Reshaping a minibinder against a proteinase inhibitor

The surface this binder covers on its target, a proteinase inhibitor, is a largely hydrophobic strand and the loop that follows it, bordered by a polar turn and an acidic spot on a helix. The binder has 86 residues and meets this surface with its second and third helices.

Target sequence: MSDCRGKNSWPELKGTEGDAAVRIIERENRFVDAQIVLEGTIVTQDFRCDRVRVWVDTNGIVTRVPQIG

Starting binder: SLRLKRKILERVLREMRRLFKKIGKGKEFKKVEKFFKRVARRTGDYKNVVENAEGYFIGNAASKLGKEGEELIKMMEEAIEELARQ

Co-folded model of the target and the binder:
Amino acid sequence: MSDCRGKNSWPELKGTEGDAAVRIIERENRFVDAQIVLEGTIVTQDFRCDRVRVWVDTNGIVTRVPQIG
Amino acid sequence: SLRLKRKILERVLREMRRLFKKIGKGKEFKKVEKFFKRVARRTGDYKNVVENAEGYFIGNAASKLGKEGEELIKMMEEAIEELARQ
């Protein structure tokens, strides 16, 4: 748990629908929780090996490469 | 319960709507409110949505509101704690 396990980045999901991206991420790395985050949101500056933030616009489209962090 | 989680989110969004309108951002918040409701419904993760809403409020509104902004942030943090106990 202190080490990041498995796939850590999903460049292929940028531009895809966010709900679908979350499902793919959690399927491909069962050690992470993928969380939708709306662009413009202030988030904590910590690092978590069990978290992938999926940044989206108000249409729900992924705006950044999802990655562990 | 799902009813309780939905009620908590609705209270948060109602207060956000009031305050965004007060600073002239009511129209912009309308899209954001719809987005938050949709994500909560689809994912079931009401805690995550309220956390996102808090960060969004801080990023886009809180500095313009003084004590009312601080009060809403406190309410949202309490809501997050309650949702975490679910």

All structures, and all gains or losses in binding, are computed rather than measured. Residues belong to the binder unless identified as the target's.

Q: Gly55 makes a backbone hydrogen bond with target Ile42, and Tyr56 rests on target Leu38. With G55E and Y56F, is binding tightened or loosened?

A: Greatly loosened relative to the start, by prediction. No reliable bound arrangement emerges. Glutamate may crowd the close backbone approach that glycine allows, though the lost tyrosine hydroxyl could also matter.

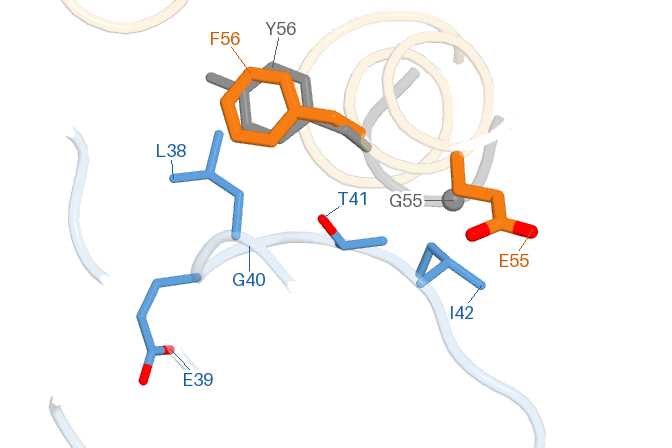
G55E and Y56F beside target Leu38 through Ile42, with old side chains gray, new ones orange and target residues blue. The close-ups each come from a single predicted structure, whose polar contacts are dashed; only those that persist from model to model count as bonds in the text.

Q: Phe35 lies against target Ile36, Leu38, Val56 and Thr58, while Arg42 forms a salt bridge with target Asp19. How does the F35Y, R42H mutant bind compared with the start?

A: It is predicted to bind far more weakly, and its placement is uncertain. A hydroxyl may suit the hydrophobic patch poorly, and histidine, shorter and mostly neutral, probably cannot replace arginine.

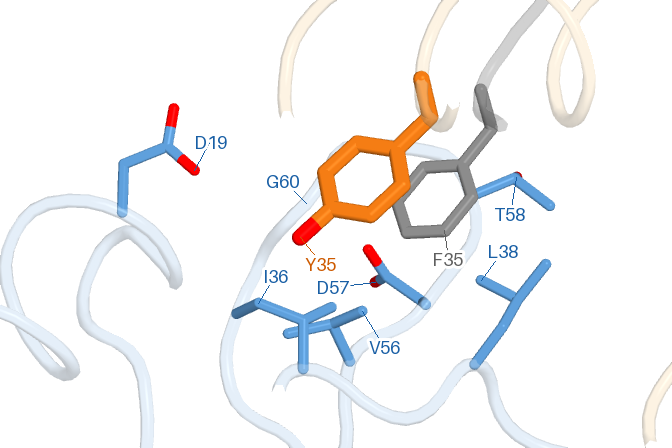
F35Y near target Ile36, Leu38, Val56 and Thr58.

Q: Gly55 bonds to the backbone of target Ile42, and Gly59 grazes target Gly40 and Ile42. Do G55L and G59R enhance affinity?

A: No, predicted affinity is sharply diminished. The model finds no convincing complex, perhaps because large side chains hold the third helix away from the target's loop.

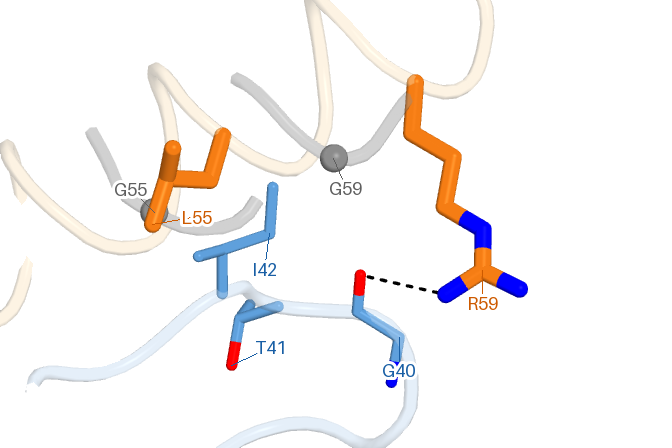
G55L and G59R by target Gly40, Thr41 and Ile42.

Q: Phe35 spans the patch around target Leu38, and Asn48 brushes target Gln35 and Ile36. How does predicted affinity change with F35L and N48L?

A: It rises, and this mutant becomes the best design so far. Leu35 keeps only the contact with target Leu38, and Leu48 settles against target Gln35. Lys31 now meets target Thr58 and hydrogen-bonds to target Asn59, Arg38 gains a salt bridge with target Asp19, and Asn52 loses its bond to the backbone of target Leu38. A smaller residue at 35 may let the second helix seat better, though either substitution could contribute.

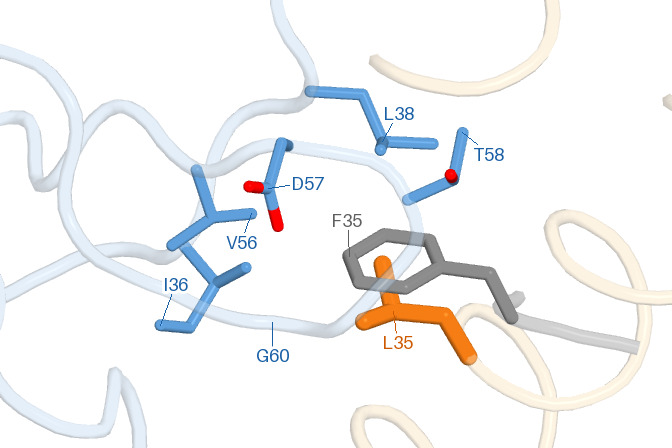
F35L near target Ile36, Leu38, Val56 and Thr58.

Q: Arg42 pairs with target Asp19 but sits near the similarly charged target Arg23, and Leu48 touches target Gln35. Are R42Y and L48K harmful or helpful?

A: Very harmful to the modelled complex. Lys48 still reaches target Gln35, but Tyr42 hardly meets target Asp19. Losing the salt bridge probably outweighs any relief from repulsion.

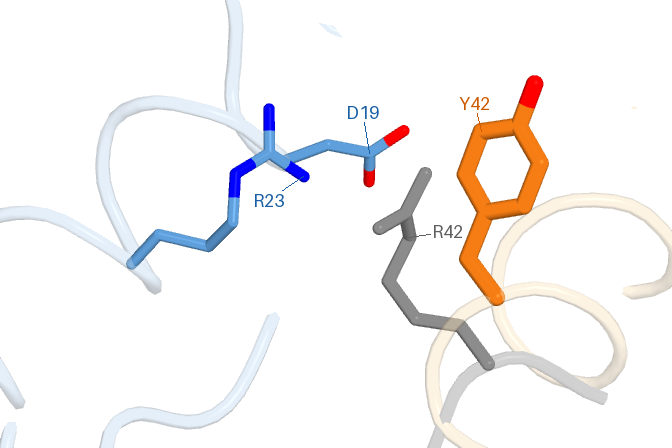
R42Y with target Asp19 and Arg23.

Q: Leu35 leans on target Leu38. With L35Y alone, is binding tightened or loosened?

A: Much loosened, the prediction suggests, with no dependable binding position. Tyrosine is plausibly too bulky or polar here.

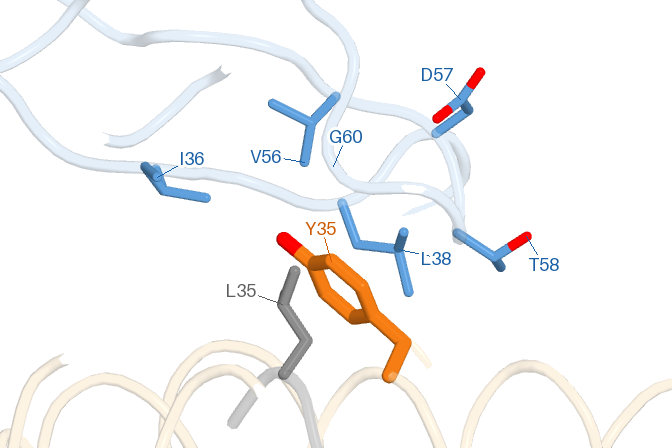
L35Y near target Ile36, Leu38 and Val56.

Q: Tyr56 also covers target Leu38. How does the Y56Q mutant compare with the best design so far?

A: It is expected to bind far more weakly, and cannot be placed with confidence. Flexible, polar glutamine is probably a poor substitute for a broad ring against leucine.

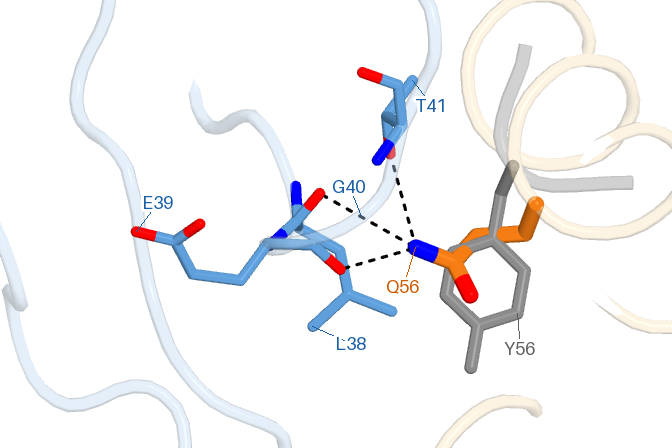
Y56Q beside target Leu38, Glu39, Gly40 and Thr41.

Q: Lys30, in the second helix, has no lasting contact with the target. Does K30E enhance affinity?

A: Yes, predicted affinity is enhanced, and K30E is carried forward. Glu30 makes no lasting contact either. An unfavorable approach between Asp45 and target Asp33 disappears, but it also does so in the much weaker R42Y, L48K mutant, so the contacts offer no clear explanation.

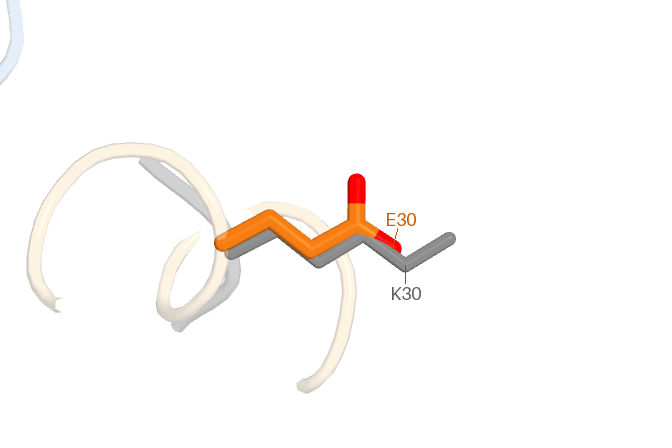
K30E, with no target residue close enough to draw.

Q: Arg42 holds target Asp19, and Gly55 holds the backbone of target Ile42. What happens to predicted affinity with R42S and G55N?

A: It falls steeply, leaving no trustworthy complex. Serine cannot form the salt bridge, and asparagine may obstruct the backbone contact. Either could be responsible.

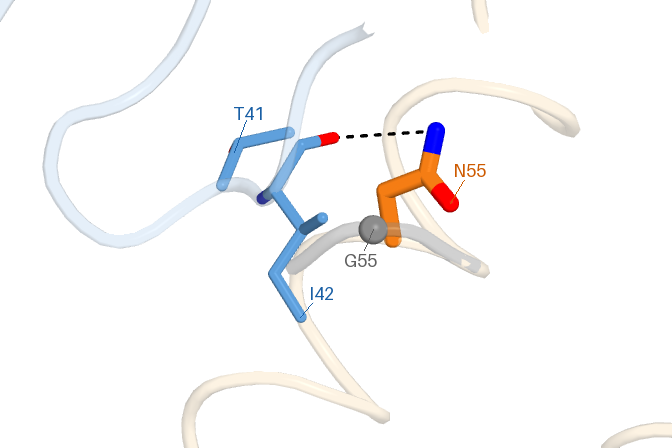
G55N next to target Thr41 and Ile42.

Q: Phe36 sits against target Leu38, while Glu54, in the third helix, has no consistent target partner. Are F36Y and E54L harmful or helpful?

A: Helpful, as computed, and both join the best design so far. Tyr36 still touches target Leu38, and Leu54 finds no steady partner, so the contacts leave the gain unexplained. Leucine might stabilize the helix, but neither substitution is tested alone.

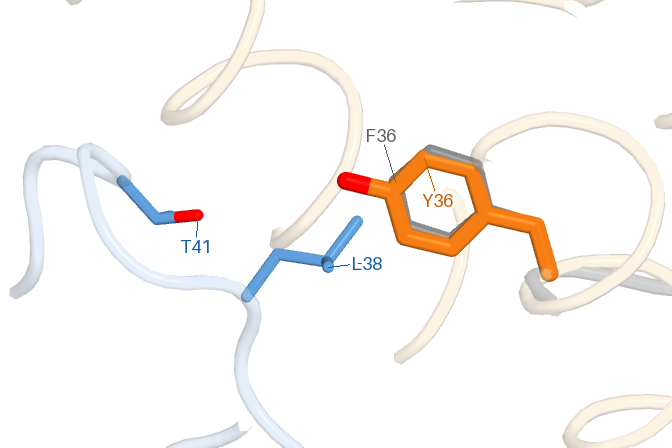
F36Y with target Leu38 and Thr41.

Q: Glu28 skims target Thr58, and Tyr36 rests on target Leu38. Do E28Y and Y36I tighten or loosen binding?

A: They loosen predicted binding considerably. Neither new residue keeps hold of the target, although Arg38 gains a salt bridge with target Glu17. Isoleucine may be too short to replace the ring, and Tyr28 may share the blame.

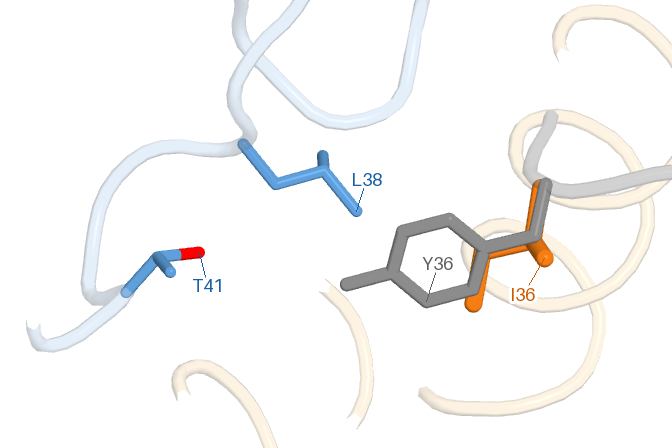
Y36I with target Leu38 and Thr41.

Q: Leu35 contacts only target Leu38. Does restoring phenylalanine with L35F enhance affinity?

A: No, computed affinity is greatly diminished. Phe35 reaches target Ile36, Leu38 and Val56, but Val39 loses its contact with target Ile36. The ring may prop the helix away even while touching more residues itself. This single reversal supports a role for F35L in the earlier gain.

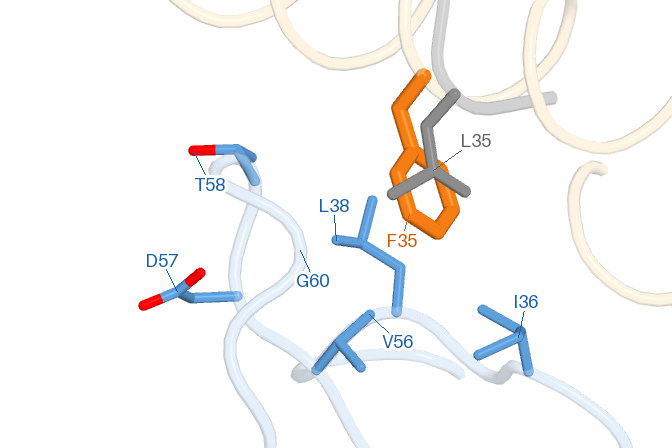
L35F near target Ile36, Leu38 and Val56.

Q: Tyr36 lies against target Leu38. How does predicted affinity respond to Y36W?

A: It falls. Trp36 keeps the contact with target Leu38, but Leu35 loses its own, suggesting that the larger ring displaces its neighbor.

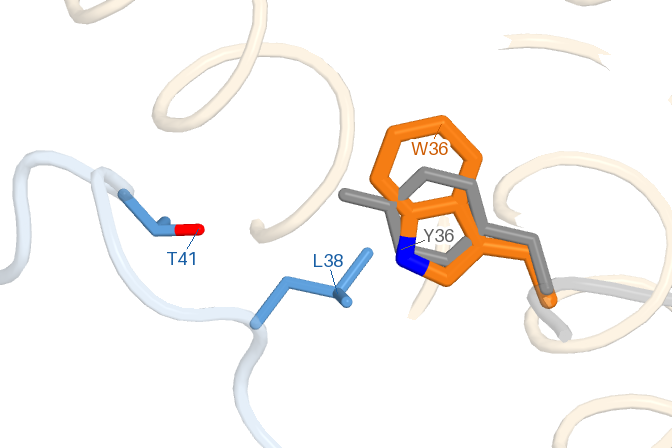
Y36W with target Leu38 and Thr41.

Q: Val32 touches target Leu38, and Asn52 now hydrogen-bonds to the backbone of target Ile36. Are V32I and N52M harmful or helpful?

A: Strongly harmful, by prediction. Ile32 touches target Leu38 and Thr58, Met52 meets target Val37, Tyr56 reaches target Gly40, and Arg38 pairs with target Glu17. However, the hydrogen bond is gone and Tyr36 leaves target Leu38, losses that the added contacts apparently cannot repay.

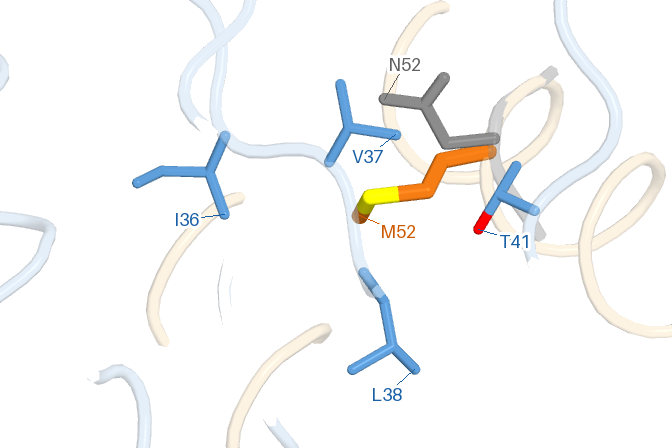
N52M beside target Ile36, Val37, Leu38 and Thr41.

Q: Gly55 bonds to target Ile42, and Gly59 lightly touches target Gly40 and Ile42. With G55F and G59T, is binding tightened or loosened?

A: Severely loosened in the model, which settles on no clear arrangement. As with the other glycine replacements, there seems to be little room for side chains against this loop.

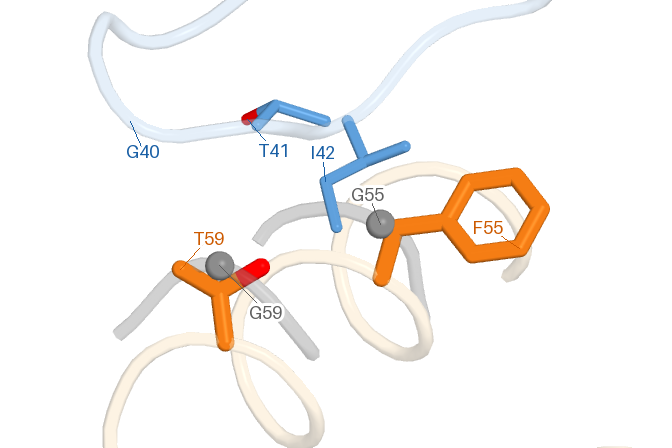
G55F and G59T by target Gly40, Thr41 and Ile42.

Q: Leu35 meets target Leu38, and Leu48 meets target Gln35. How does the L35Y, L48I mutant compare with the best design so far?

A: Its predicted binding is far weaker. Tyr35 touches target Leu38 and Gly60, and Ile48 stays on target Gln35. Tyrosine is the likelier cause, since L35Y also fares badly alone.

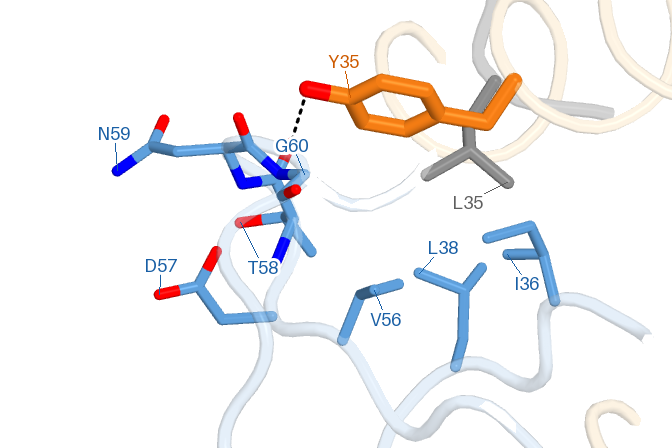
L35Y near target Ile36, Leu38, Val56 and Gly60.

The best design overall carries K30E, F35L, F36Y, N48L and E54L. It is predicted to bind far better than the start, with a confidently modelled interface.

Final binder: SLRLKRKILERVLREMRRLFKKIGKGKEFEKVEKLYKRVARRTGDYKLVVENALGYFIGNAASKLGKEGEELIKMMEEAIEELARQ

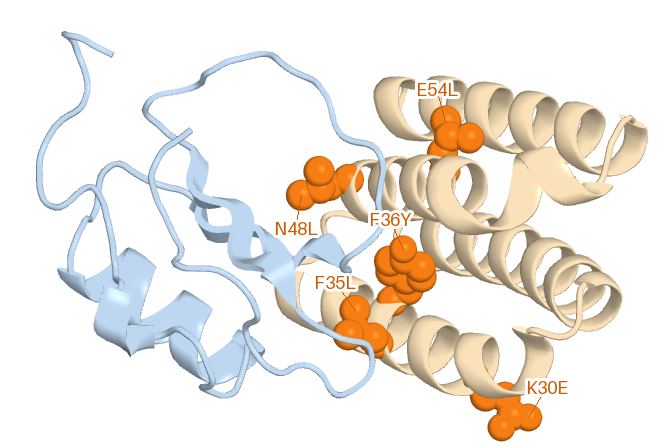
The final complex, with the target pale blue, the binder pale orange and side chains that differ from the start as orange spheres.

The predictions favor a snug hydrophobic cluster around target Leu38, built from Val32, Leu35, Tyr36 and Tyr56. Position 35 prefers leucine to phenylalanine or tyrosine, position 36 seems to suit a single aromatic ring, and position 56 prefers tyrosine to glutamine. Val39 and Leu48 extend the packing to target Ile36 and Gln35.

Around that cluster, the favored design places Arg38 and Arg42 against target Asp19, and Lys31 by target Thr58 and Asn59. Asn52, Gly55 and Asn60 hydrogen-bond to the target backbone at Ile36, Ile42 and Gly40, respectively. Keeping Arg42, Asn52 and the glycines at 55 and 59 looks prudent, although each is replaced only alongside another substitution. Above all, the predictions argue against adding bulk that wins contacts for one residue at the expense of its neighbors.